The target was a glutathione peroxidase from Ceratobasidium: MILRPALISTALRARPLRSTTSSFILSSFATSSSGPTEYQKRQMGAKETVEAAIAGHKVVVFSKSYCPYCKAAKARIGELDVADVDIYELDEREDGAEIQAYLLDKTKQRTVPNIFISQTHIGGSDDLQAALRKGTVQELLAK

The starting design was a 66-residue minibinder: EILTEYQKAIFYYLLENTPGQTEEAAIKFIRAFRKGEADENEISFILKYAKKNRLNPEEFLYQLKQ

In silico complex, binder last:
Amino acid sequence: MILRPALISTALRARPLRSTTSSFILSSFATSSSGPTEYQKRQMGAKETVEAAIAGHKVVVFSKSYCPYCKAAKARIGELDVADVDIYELDEREDGAEIQAYLLDKTKQRTVPNIFISQTHIGGSDDLQAALRKGTVQELLAK
Amino acid sequence: EILTEYQKAIFYYLLENTPGQTEEAAIKFIRAFRKGEADENEISFILKYAKKNRLNPEEFLYQLKQ
Repeated sequence: MILRPALISTALRARPLRSTTSSFILSSFATSSSGPTEYQKRQMGAKETVEAAIAGHKVVVFSKSYCPYCKAAKARIGELDVADVDIYELDEREDGAEIQAYLLDKTKQRTVPNIFISQTHIGGSDDLQAALRKGTVQELLAK
Repeated sequence: EILTEYQKAIFYYLLENTPGQTEEAAIKFIRAFRKGEADENEISFILKYAKKNRLNPEEFLYQLKQ
């Protein structure tokens, strides 16, 4: 009961990340000796990803799939009857570390969940609960 | 994955206290902690278990990493 053979097999194999290295990295290095590094491209892409998500969706949650506080925040948000929720599972993305680093620089918050509503940084799970109690979430969603 | 007794304790705590928690996600949490990838919120969750069960927090974290 404590451990199952299927769990061991599944848990020991990290879910393979989709390879993104072949689709937007290889073509850049062929043409310039002074072009941006793969690291620099990922950092720029993380900023673009975060800013596009925040600008394009009513509610954005930067999350980790295994995180209990992230699961709690997502459940609470699900109770709000909001259709436009976008969720980024950083532990399942190859650029997850870069996104989290950009979020730290942008918001001064390193941790997940990291929540935005109507382009406004709410914070984490405790901050979401506080904003709900104050009516701030409801005001932002009405805009 | 073969879990130590301390890791089993957190595994079942996650399943019982996290809505929608799966066995796979609980293993991912333990693995992330052992790799040093867990952030302060995630470590705080682990420490809540230690406090609730009156365990020494430093010893508990050490044993979880084994």

The site centred on the target's Lys64–Cys67 loop and its helical residues Pro68, Tyr69 and Lys71. The binder's second helix lay against target Tyr66, while its third covered target Pro68 and Tyr69 and reached a neighbouring target loop at Thr111 and Val112. All structures and binding outcomes here were computed, with no experimental measurements behind them.

Each mutant was made from the working design, the best one so far, and compared with it. Residues belong to the binder unless assigned to the target.

## Mutant 1: L15K and D39Q

Leu15, in the first helix, had no steady target contact. Loop residue Asp39 formed a salt bridge with target Lys64, touched target Thr111 and hydrogen-bonded to the target's Val112 backbone. In predicted binding, the pair was a step backward. No reliable pose emerged to explain why, and the starting design stayed.

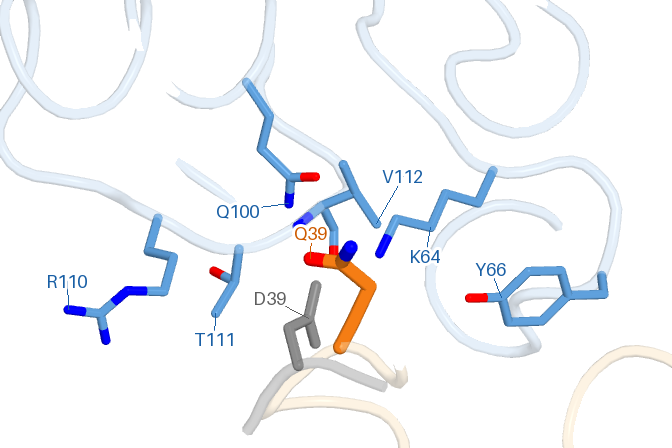
D39Q overlaid on the earlier pose, with the old side chain gray, the new one orange and target residues, including Lys64, Thr111 and Val112, blue. These views use one predicted model apiece and draw its polar contacts as dashes; the description keeps to bonds found in a majority of the models.

## Mutant 2: A25D and D39Q

Ala25, in the second helix, rested on target Tyr66, and Asp39 paired with target Lys64. Predicted binding went up sharply, making this the working design.

In a shifted pose, Asp25 kept the Tyr66 contact and formed a salt bridge with target Lys71, which also gained a hydrogen bond to the Gly20 backbone. Gln39 still held target Thr111 and Val112, although the salt bridges to target Lys64 and Arg110 disappeared. The new charge pair plausibly helped, but neither replacement was tested alone.

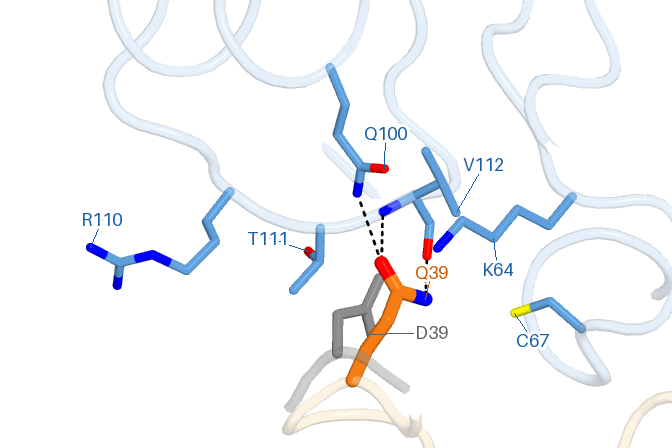
D39Q beside target Lys64, Thr111 and Val112.

## Mutant 3: Q21L and F45R

Loop residue Gln21 touched target Lys71, while Phe45, in the third helix, covered target Pro68 and Tyr69. This pair worsened modelled binding greatly and left no dependable pose. Putting a charge against two rings may have spoiled a hydrophobic contact, though Leu21 could have contributed.

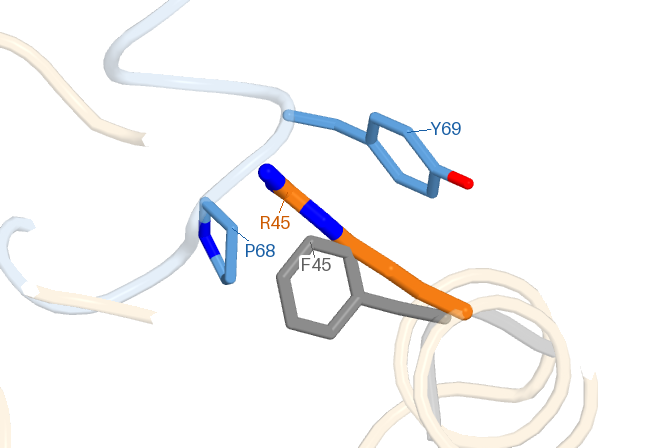
F45R overlaid on the earlier pose, with target Pro68 and Tyr69.

## Mutant 4: E42A and F45L

Glu42 lay against target Cys67, one helical turn from Phe45 on target Pro68 and Tyr69. The replacements rendered the binder far less potent in prediction. Its placement was uncertain, but shrinking two neighbouring side chains could have left this helix face poorly filled.

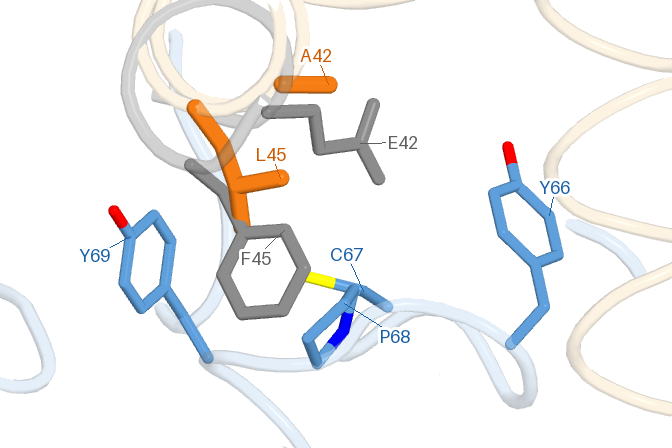
E42A and F45L near target Cys67, Pro68 and Tyr69.

## Mutant 5: N41F and E42F

In the third helix, Asn41 touched the target's Tyr69 and Thr111 and hydrogen-bonded to its Val112 backbone, while Glu42 met target Cys67. Per the model, binding moved steeply downward, without a trustworthy pose. Phenylalanine side chains cannot supply that hydrogen bond, and two rings may have crowded the site.

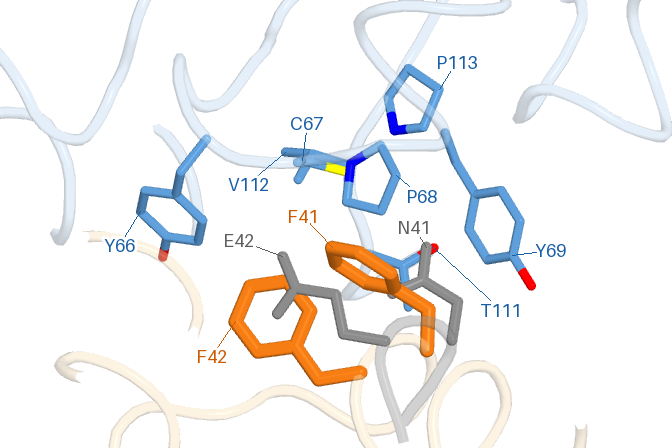
N41F and E42F near target Cys67, Tyr69, Thr111 and Val112.

## Mutant 6: K28E and F29Y

Lys28 and Phe29, in the second helix, both contacted target Tyr66, and Phe29 also met target Pro68. This mutant was predicted to bind far less tightly and could not be placed reliably. Glu28 may have repelled target Glu92, or the added hydroxyl may have been costly to bury.

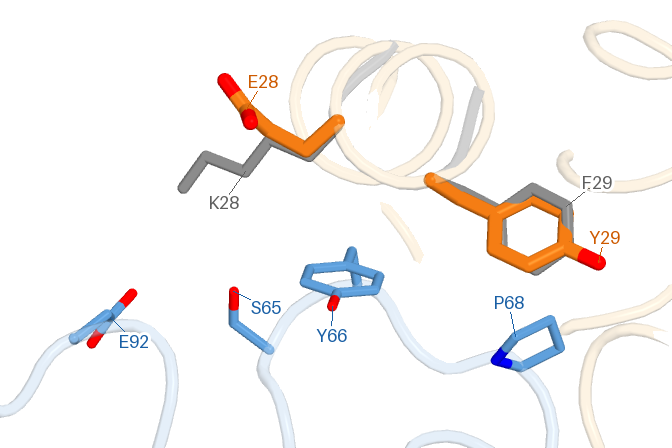
K28E and F29Y overlaid on the earlier pose, with target Tyr66, Pro68 and Glu92.

## Mutant 7: G20Q

Loop residue Gly20 hydrogen-bonded through its backbone to target Lys71. For computed binding, the replacement was a large step backward. The pose shifted, with Gln20 against target Lys71 and Ala75, while Leu14, Thr18 and Pro19 each lost a contact. Glycine may have allowed a loop shape that glutamine could not easily adopt.

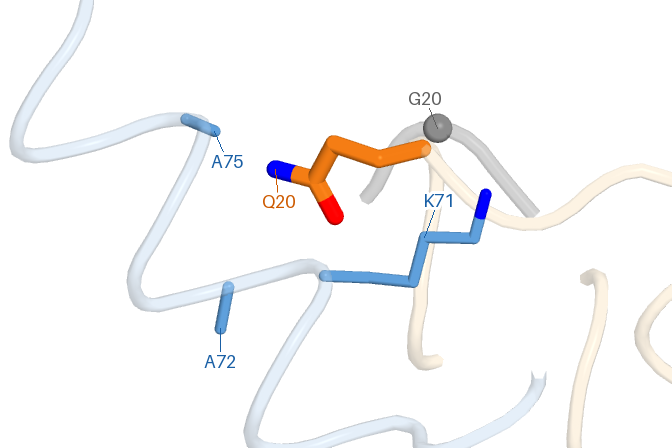
G20Q with target Lys71, Ala72 and Ala75, the old binder overlaid on the new pose.

## Mutant 8: D25F

Asp25 touched target Tyr66 and paired with target Lys71. Predicted binding fell sharply, and no convincing pose remained. Losing the salt bridge was a likely cause, although the ring's bulk could also have mattered.

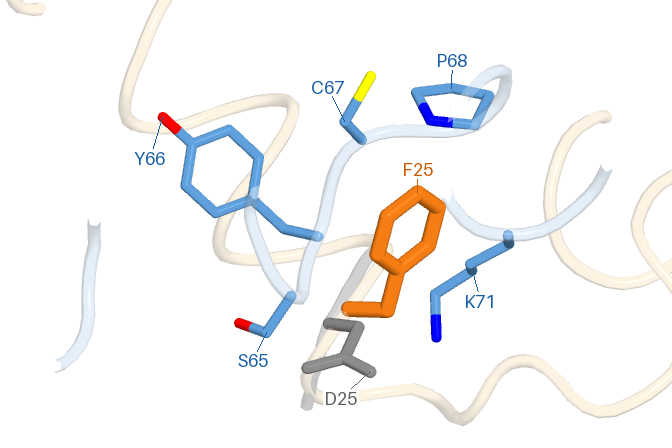
D25F overlaid on the earlier pose, with target Tyr66 and Lys71.

## Mutant 9: D25N and K28R

Asp25 and Lys28 both met target Tyr66, with Asp25 also bridging to target Lys71. These replacements greatly worsened expected binding and left the pose unresolved. Asparagine has roughly aspartate's shape without its charge, suggesting that the charge mattered, though the larger Arg28 could not be excluded.

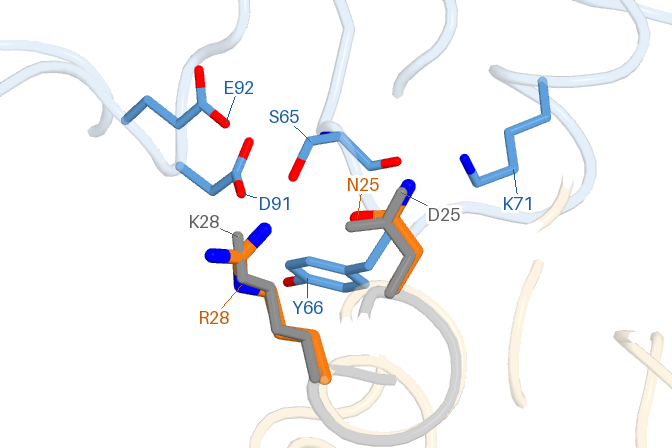
D25N and K28R overlaid on the earlier pose, with target Tyr66, Lys71 and Glu92.

## Mutant 10: D25E and F45E

Asp25 engaged target Tyr66 and Lys71, and Phe45 covered target Pro68 and Tyr69. The pair made the modelled binder much less potent. In a shifted pose, Glu25 kept the salt bridge, but Glu45 only grazed target Tyr69 and Asn41 lost its hydrogen bond to target Val112. Losing the aromatic ring seemed the likelier cause.

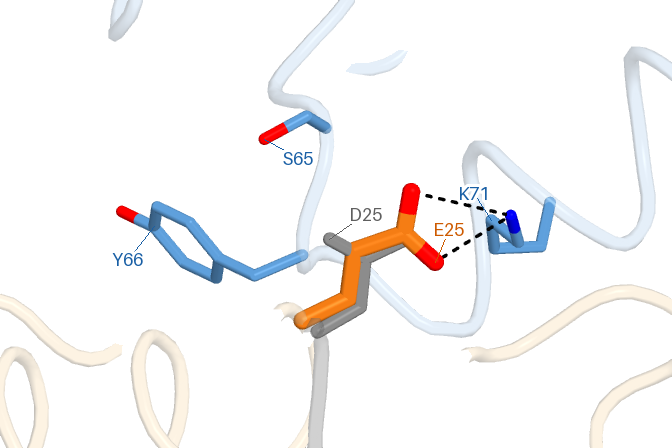
D25E beside target Ser65, Tyr66 and Lys71.

## Mutant 11: Q21M

Gln21 rested against target Lys71. Per the model, binding moved upward, and Met21 entered the working design.

Methionine touched both Pro68 and Lys71 of the target. As the pose shifted, Lys28 gained a hydrogen bond to target Ser65, while Leu14 and Pro19 lost contacts. A flexible nonpolar chain probably suited the proline ring and the lysine's hydrocarbon stem.

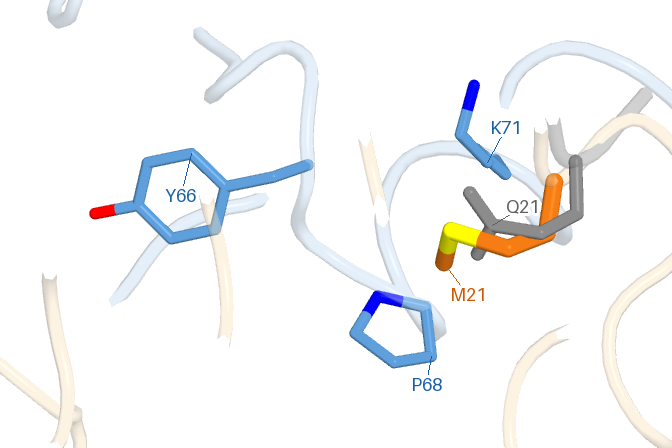
Q21M beside target Tyr66, Pro68 and Lys71.

## Mutant 12: P19V and F45K

Loop residue Pro19 now only brushed target Lys71, while Phe45 still covered target Pro68 and Tyr69. This mutant was expected to bind far less tightly and yielded no reliable pose. A charge at position 45 was again suspect, though removing proline might also have loosened the loop.

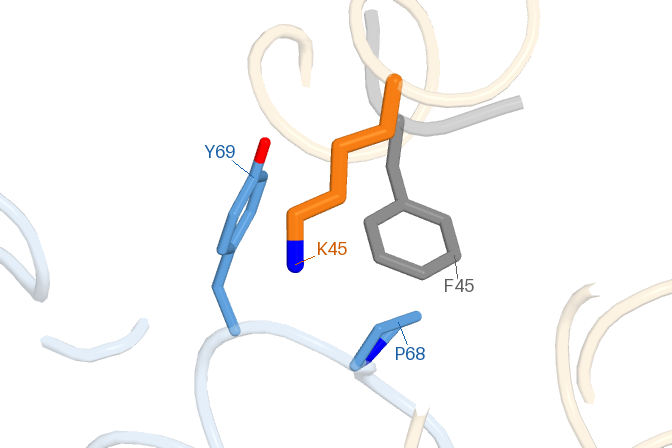
F45K overlaid on the earlier pose, with target Pro68 and Tyr69.

## Mutant 13: F45T

Here Phe45, spanning target Pro68 and Tyr69, was replaced alone. In predicted binding, this was a major setback. Thr45 reached only the proline, and Asn41 lost contact with target Thr111. Threonine is uncharged, so the position apparently needed a broad nonpolar surface as well as neutrality.

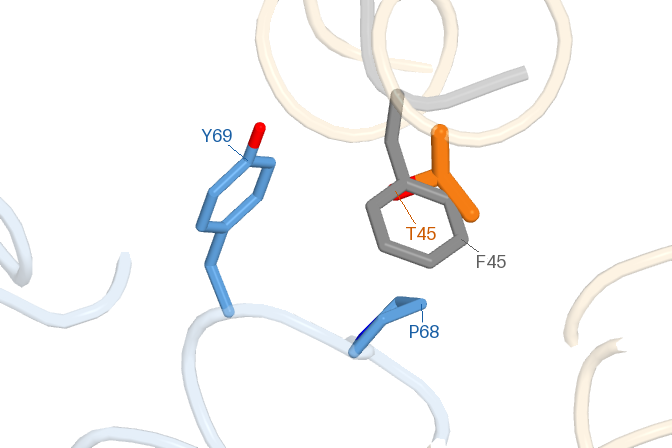
F45T beside target Pro68 and Tyr69.

## Mutant 14: D25E and A38L

Asp25 contacted target Tyr66 and Lys71, whereas loop residue Ala38 had no steady partner. Computed binding went up, and both replacements joined the working design.

Glu25 kept the salt bridge but left target Tyr66, which Leu38 now touched. The Asn41 backbone gained a hydrogen bond to target Tyr69, while some contacts lapsed, including that of Met21 with target Pro68. Leucine against the aromatic ring may have supplied the gain, but its effect was not isolated.

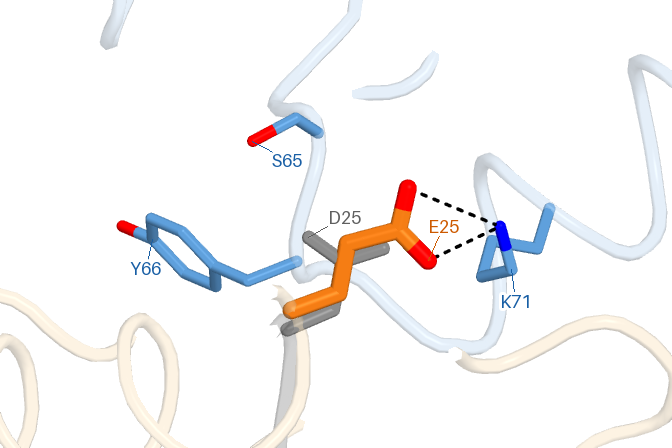
D25E with target Ser65, Tyr66 and Lys71.

## Mutant 15: T18L and K48N

Loop residue Thr18 touched target Pro68 and Lys71, and Lys48, in the third helix, grazed target Tyr69. This pair weakened predicted binding. Leu18 retained only the proline contact, Asn48 had no steady partner, and Phe45 lost target Tyr69. That thinner packing may explain the decline, which could have come from either replacement.

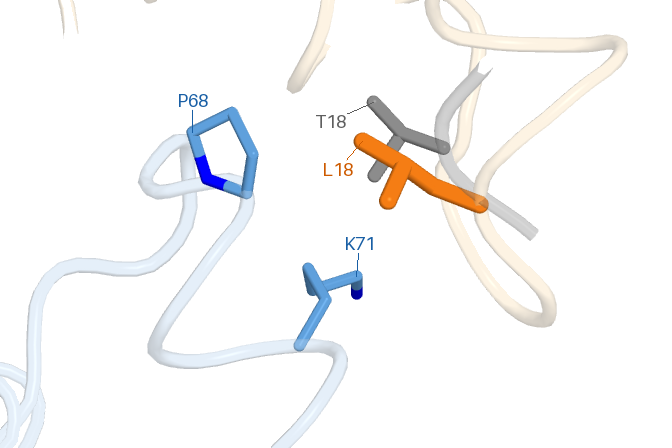
T18L beside target Pro68 and Lys71.

## Mutant 16: M21R

Met21 lay against target Lys71. Its replacement rendered the binder far less potent in the model. Arg21 hydrogen-bonded to the target's Tyr66 backbone, but the pose shifted and Gly20 lost its bond to target Lys71. A positive charge near that lysine may have displaced the loop.

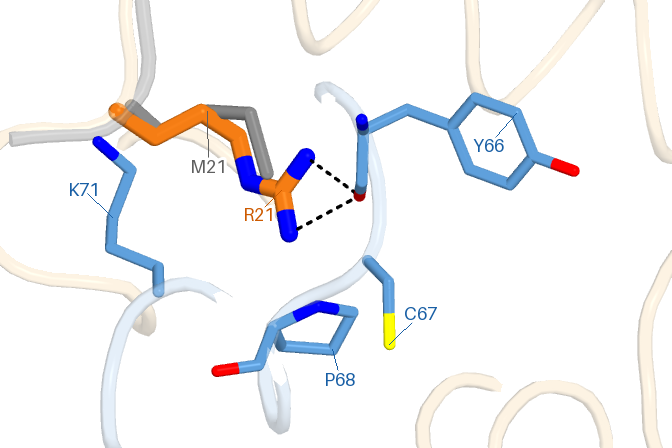
M21R with target Tyr66 and Lys71, the old binder overlaid on the new pose.

## The resulting design and its lessons

The best design was mutant 14, which carried Q21M, A25E, A38L and D39Q and was predicted to bind far better than the start: EILTEYQKAIFYYLLENTPGMTEEEAIKFIRAFRKGELQENEISFILKYAKKNRLNPEEFLYQLKQ

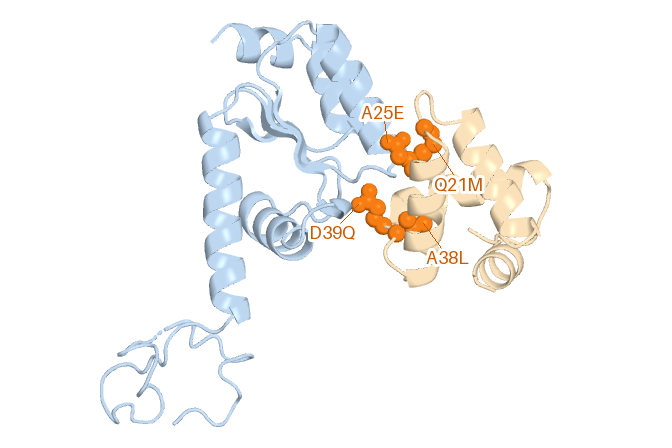
The final complex, with the target pale blue, the binder pale orange and side chains that differ from the start as orange spheres.

The predictions favored nonpolar cover for the target's rings: Phe45 over target Pro68 and Tyr69, and Phe29, Ala32 and Leu38 around target Tyr66. Near target Lys71, they favored an acid at position 25, glycine at 20 and methionine at 21, with Thr18 alongside. Polar residues completed the modelled interface: Lys28 reached target Ser65 and Glu92, Gln39 the target's Val112 backbone, Asn41 target Tyr69, and Glu42 target Cys67. These four were changed only in pairs of replacements, so their individual requirements remained uncertain.

The predictions argued against smaller or charged residues at 45, removing the acid at 25, glutamine at 20 and arginine at 21. More tentatively, they also disfavored bulky rings at 41 and 42 and a charge reversal at 28.